# Fitting an antibody to the loops of a DUF4183 domain

Loops pose an awkward chemical problem for a binder. Their exposed backbone needs hydrogen-bond partners, while the oily side chains in between need shelter from water. The site here, on a DUF4183 domain-containing protein from Paenibacillus, was made largely of such loops, bordered by strands and a short helix.

The target sequence: MIQRYFFIPSIDVTLSEEWRLSAGQFTDDSGKTIERFQSVGKKGYYNLFINGVIQAGGLFDVSKDALYIKRTGTTILAGTPIIIESIKIKAYIV

The starting antibody Fv: VH: EVQLVESGGGLVQPGGSLRLSCAASGFSISDRLTHWVRQAPGKGLEWVASIFAMYSITYYADSVKGRFTISADTSKNTAYLQMNSLRAEDTAVYYCARPSPRRAKRSVNFAYWGQGTLVTVSS VL: DIQMTQSPSSLSASVGDRVTITCRASQSIINGFAWYQQKPGKAPKLLIYSVNKLQSGVPSRFSGSRSGTDFTLTISSLQPEDFATYYCQQIKSQPWTFGQGTKVEIK

All structures and binding effects described here came from computer prediction, and none from the laboratory. Numbering runs sequentially along each chain, without an antibody numbering scheme. Binder residues carry VH or VL, and unlabelled residues belong to the target. Each variant was built on and compared with the best design so far, called the template.

## 1. VH 108 and VL 93

The first variant tried V to L at VH position 108 and S to Y at VL position 93. The valine had rested against S10, which the serine only grazed. Binding dropped, per the model. No reliable pose emerged, so there were no new contacts to explain why.

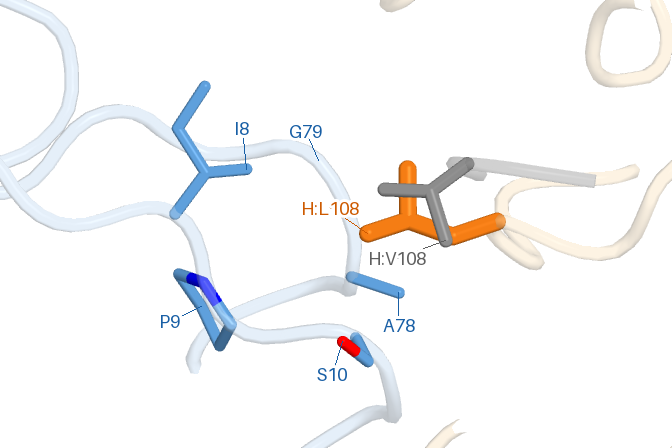
V to L at VH 108 near I8, S10 and A78, with the old side chain gray, the new one orange and target residues blue. Dashes in these pictures mark polar contacts in a single prediction; a bond that most other predictions lack is treated as absent in the text.

## 2. VH 52 and 107

VH F52 lay against I8 and P81, and VH S107 made a backbone hydrogen bond with A78. Introducing F to W at position 52 and S to T at position 107 brought a steep decline in predicted binding. The model could not place this variant with confidence. The larger ring or the added methyl may have crowded the interface.

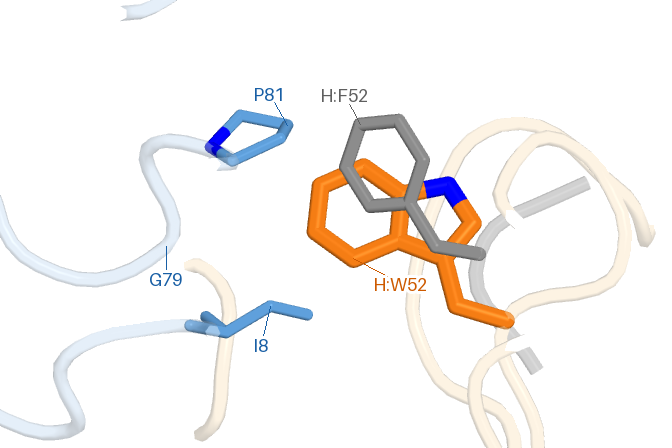
F to W at VH 52, beside I8, G79 and P81.

## 3. VH 52 and 106

Next came F to Y at VH position 52, the ring over I8 and P81, and R to S at VH position 106, where arginine hydrogen-bonded to N51 and leaned on G79 and T80. Incorporating them left predicted affinity about the same. Tyrosine kept the ring's contacts, while serine merely brushed A78, suggesting that the arginine was dispensable.

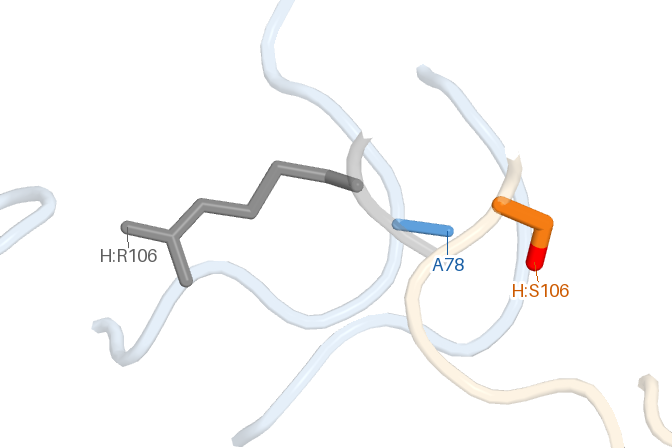
R to S at VH 106 near A78, with the old binder laid onto the new pose.

## 4. VH 33, VL 30 and 32

This variant combined L to S at VH position 33, I to L at VL position 30 and G to S at VL position 32. VH L33 had covered I8, VL I30 had covered I11, and VL G32 had skimmed I11. The modelled grip loosened sharply, and the pose was uncertain. Lost hydrophobic cover on I8 or crowding near I11 could have been responsible.

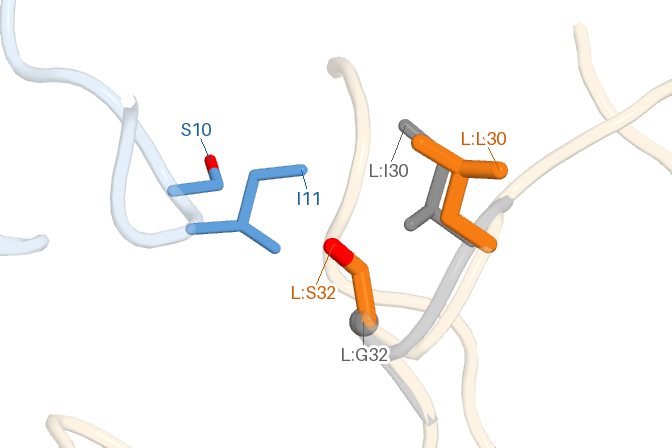
I to L at VL 30 and G to S at VL 32 near S10 and I11, with the variant laid onto the earlier pose.

## 5. VH 107, VL 30 and 32

S to R at VH position 107 altered the backbone partner of A78, while I to H at VL position 30 and G to H at VL position 32 replaced neighbours of I11. They yielded a binder predicted to grip far less firmly than the template. No dependable pose was found, though bulky polar groups may have suited the oily I11 poorly.

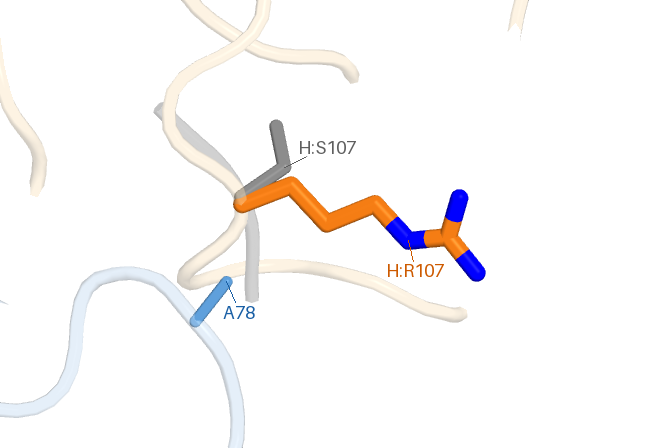
S to R at VH 107, next to A78.

## 6. VH 33 and VL 93

This variant tried L to F at VH position 33, which sat against I8, and S to Y at VL position 93, which just reached S10. Binding rose, per the model, and both changes entered the template.

VH F33 stayed on I8, while VL Y93 hydrogen-bonded to W19 and lay against L21 and Q25. The pose shifted: VH T58 gained hydrogen bonds to the G31 backbone, and VH Y59 lost its bond to I8. Tyrosine's ring and hydroxyl plausibly suited this mixed patch, but it had also appeared in variant 1, so its companions evidently mattered.

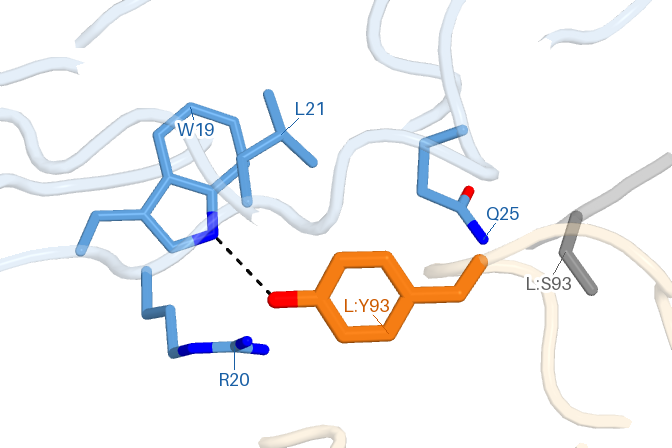
S to Y at VL 93, with W19, R20, L21 and Q25.

## 7. VH 56, 104 and 108

The changes were S to N at VH position 56, A to Y at VH position 104 and V to L at VH position 108. The serine had brushed S30 and G31, and the others had no lasting target contact in this pose. Introducing them improved predicted binding, and all three were kept.

The longer VH N56 hydrogen-bonded to the D29 backbone. VH L108 nestled against S10 and bonded to it backbone to backbone, while VH Y104 made no stable contact. VH R106 also gained a salt bridge with D12. Better backbone pairing may have helped, though no change was isolated.

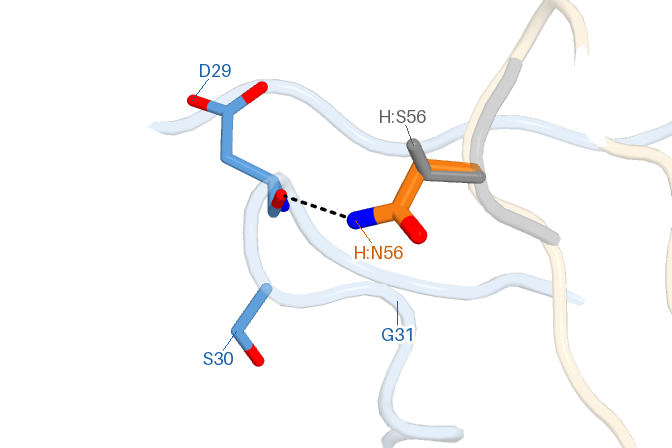
S to N at VH 56, beside D29, S30 and G31.

## 8. VH 56, VL 30 and 93

N to G at VH position 56 replaced the partner of D29, and I to G at VL position 30 trimmed a residue now out of regular contact. Y to S at VL position 93 removed the ring beside W19, L21 and Q25. Incorporating these greatly reduced predicted affinity. VH G56 only grazed G31, and VL S93 only grazed Q25. The lost hydrogen bonds and ring packing were the likely cost.

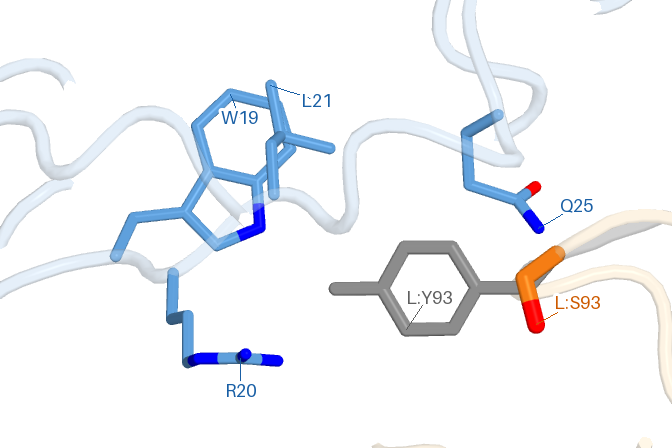
Y to S at VL 93, with W19, R20, L21 and Q25.

## 9. VH 106 and VL 94

This variant paired R to T at VH position 106 with Q to Y at VL position 94. The arginine had bridged to D12 and touched L77 and A78, and the glutamine had hydrogen-bonded with G24 and Q25. The modelled grip neither tightened nor loosened appreciably. Threonine scarcely reached A78, while tyrosine kept the backbone bond to Q25 and met T33. Either the salt bridge was worth little or the new packing offset its loss.

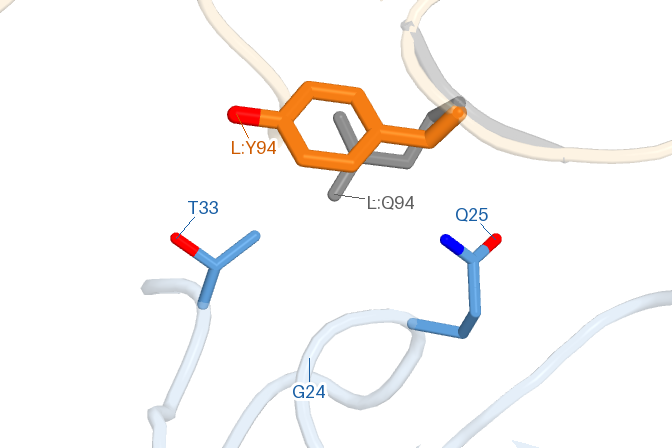
Q to Y at VL 94, near G24, Q25 and T33.

## 10. VH 58, VL 32 and 93

The changes were T to S at VH position 58, the partner of G31; G to T at VL position 32, at the edge of I11; and Y to A at VL position 93, beside W19, L21 and Q25. They yielded a binder expected to hold much less firmly than the template. Its pose was unresolved, but losing the tyrosine was a plausible cause, as in variant 8.

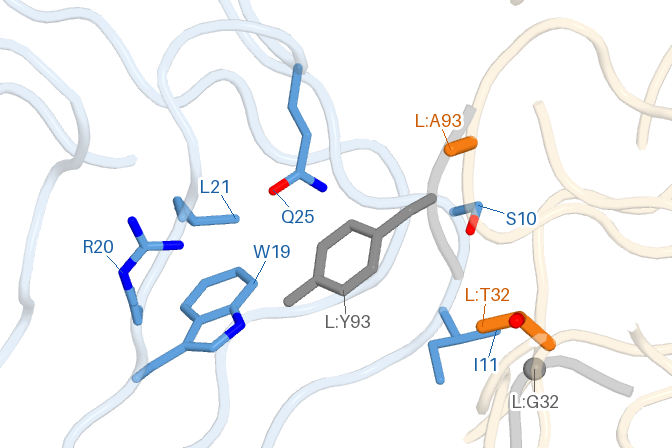
Y to A at VL 93 and G to T at VL 32, with S10, I11, W19, L21 and Q25.

## 11. VH 57 and VL 32

This variant tried I to P at VH position 57, which covered F6 and I8, and G to P at VL position 32, which skimmed I11. Binding fell steeply, per the model. VH P57 kept only F6, VL P32 met S10, and the pose shifted, breaking backbone bonds to D29 and G31. Proline's rigid ring may have distorted either binder loop.

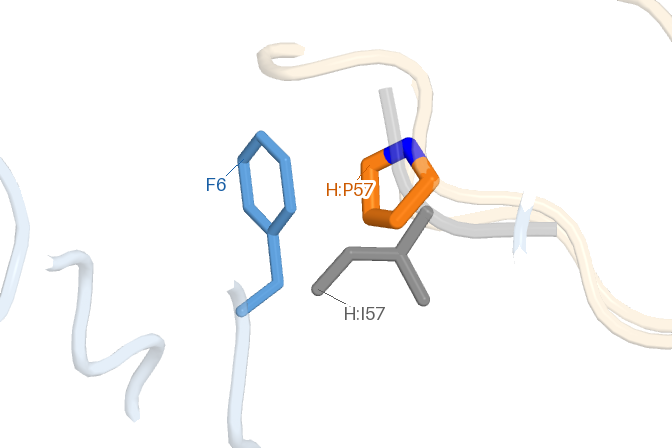
I to P at VH 57 near F6, with the old binder laid onto the new pose.

## 12. VH 59 and 108, VL 94

Y to L at VH position 59 replaced a ring bonded to Q25 and resting on T27 and T33. With it came L to F at VH position 108, the partner of S10, and Q to S at VL position 94, the partner of G24 and Q25. Introducing them brought a decline in predicted binding. VL S94 still bonded to Q25, but VH L59 only brushed the threonines and VH F108 lost S10. Either VH side chain may have been the wrong shape.

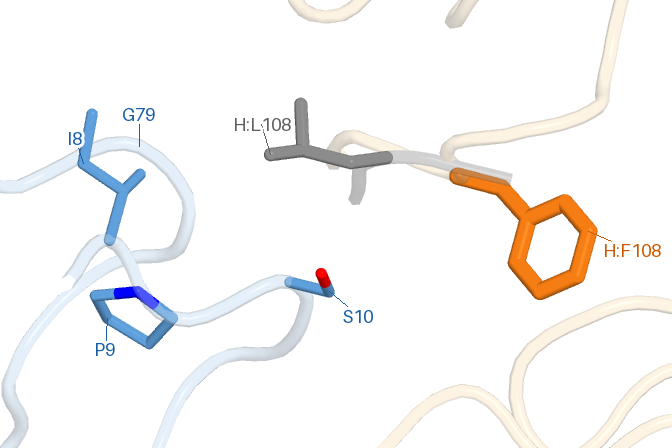
L to F at VH 108, near I8, P9, S10 and G79.

## 13. VH 52, 55 and 59

This variant carried F to P at VH position 52, Y to E at VH position 55 and Y to K at VH position 59. The first ring had touched I8, the second I8 and P81, and the third Q25, T27 and T33. Incorporating the changes cut predicted affinity severely. VH P52 still met I8 and VH K59 kept Q25 and T27, but VH E55 disengaged, and the backbone pairing with G31 vanished. A carboxylate was probably poor cover for nonpolar I8 and P81.

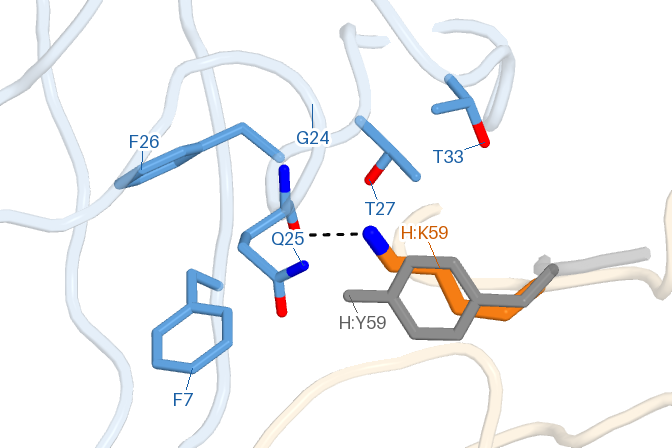
Y to K at VH 59, with Q25, T27 and T33 among its neighbours.

## 14. VH 55 and 58

Y to G at VH position 55 removed the ring over I8 and P81, and T to I at VH position 58 replaced the hydrogen-bond partner of G31. The modelled grip loosened greatly. Glycine held no target contact, and isoleucine only skimmed T27, G31 and T33. As in variant 13, losing both the ring and the G31 pairing offered a likely explanation.

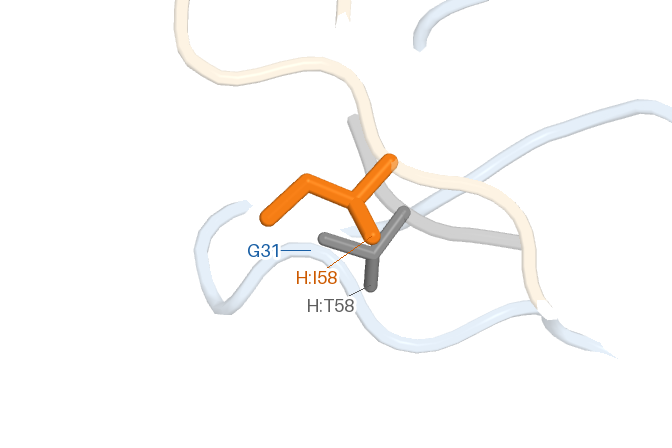
T to I at VH 58, next to G31.

## 15. VH 58 and VL 92

VH T58 bonded to G31 through both backbone and side chain, and VL K92 lay against I11. T to K at VH position 58 with K to F at VL position 92 yielded a binder predicted to grip more firmly, and it became the template.

VH K58 kept the backbone pairing, suggesting that threonine's hydroxyl was not essential. VL F92 spanned I11 and W19, and neighbouring VL Y93 gained a bond to the R20 backbone. A ring probably sheltered this hydrophobic pair better than lysine had, although the changes were not tested separately.

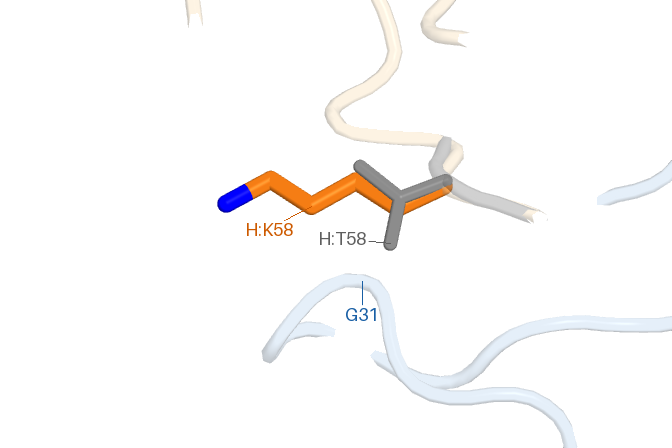
T to K at VH 58, next to G31.

## 16. VH 107, VL 30 and 31

This variant tried S to I at VH position 107, I to Y at VL position 30 and N to W at VL position 31. The old residues had made only glancing contacts: the serine with S10 and A78, the isoleucine with I11, and the asparagine with I11 and D12. Binding held about steady, per the model, so the template stayed. VH I107 settled on I11, VL Y30 hydrogen-bonded to E17, and VL W31 grazed I11. Losing the VH F33 contact with I8 and the D12 salt bridge may have cancelled these gains.

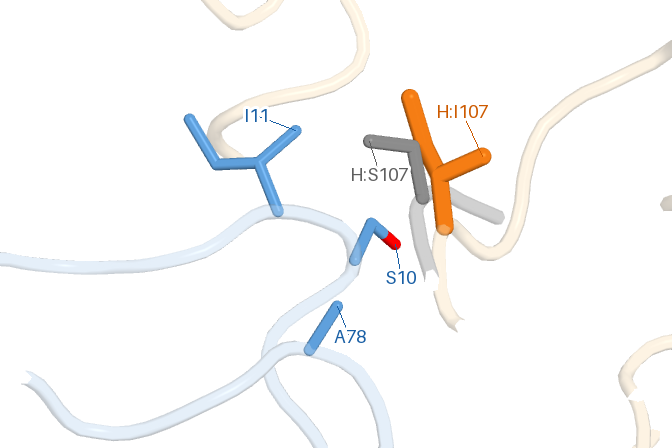
S to I at VH 107, near S10, I11 and A78.

## What this target wanted

Variant 15 was the best overall, with a confidently modelled interface and predicted binding far above the start. It carried VH F33, N56, Y104, L108 and K58, along with VL F92 and Y93.

The final sequence: VH: EVQLVESGGGLVQPGGSLRLSCAASGFSISDRFTHWVRQAPGKGLEWVASIFAMYNIKYYADSVKGRFTISADTSKNTAYLQMNSLRAEDTAVYYCARPSPRRYKRSLNFAYWGQGTLVTVSS VL: DIQMTQSPSSLSASVGDRVTITCRASQSIINGFAWYQQKPGKAPKLLIYSVNKLQSGVPSRFSGSRSGTDFTLTISSLQPEDFATYYCQQIFYQPWTFGQGTKVEIK

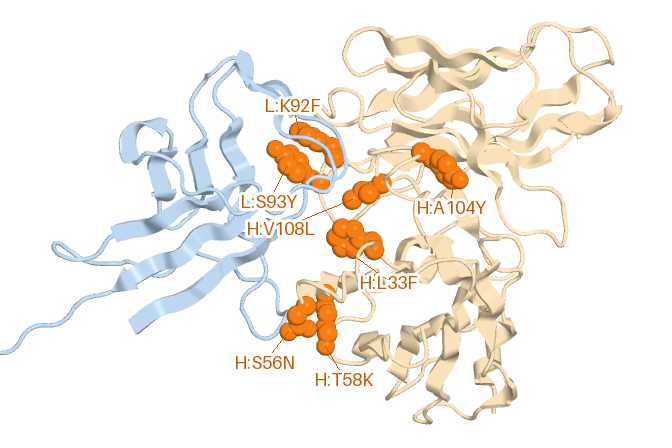
The final complex, with the target pale blue, the binder pale orange and side chains that differ from the start as orange spheres.

The predictions favored hydrophobic cover for F6, I8 and P81, shared among rings at VH 33, 52 and 55 and isoleucine at VH 57. They also favored aromatics around W19: phenylalanine at VL 92, reaching across to I11, and tyrosine at VL 93, offering both packing and hydrogen bonds.

Polar contacts largely involved backbone. VH N56 and K58 held D29 and G31, VH Y59 and VL Q94 held the short helix at Q25, and VH L108 and VL I91 held S10. VH 106 tolerated small polar residues despite the loss of arginine's contacts.

The predictions disfavored shrinking VL Y93, stripping the ring from VH 55 or 59, putting proline at VH 52 or 57, and replacing VL G32. Each was tested only alongside other changes, so these cautions remain inferences.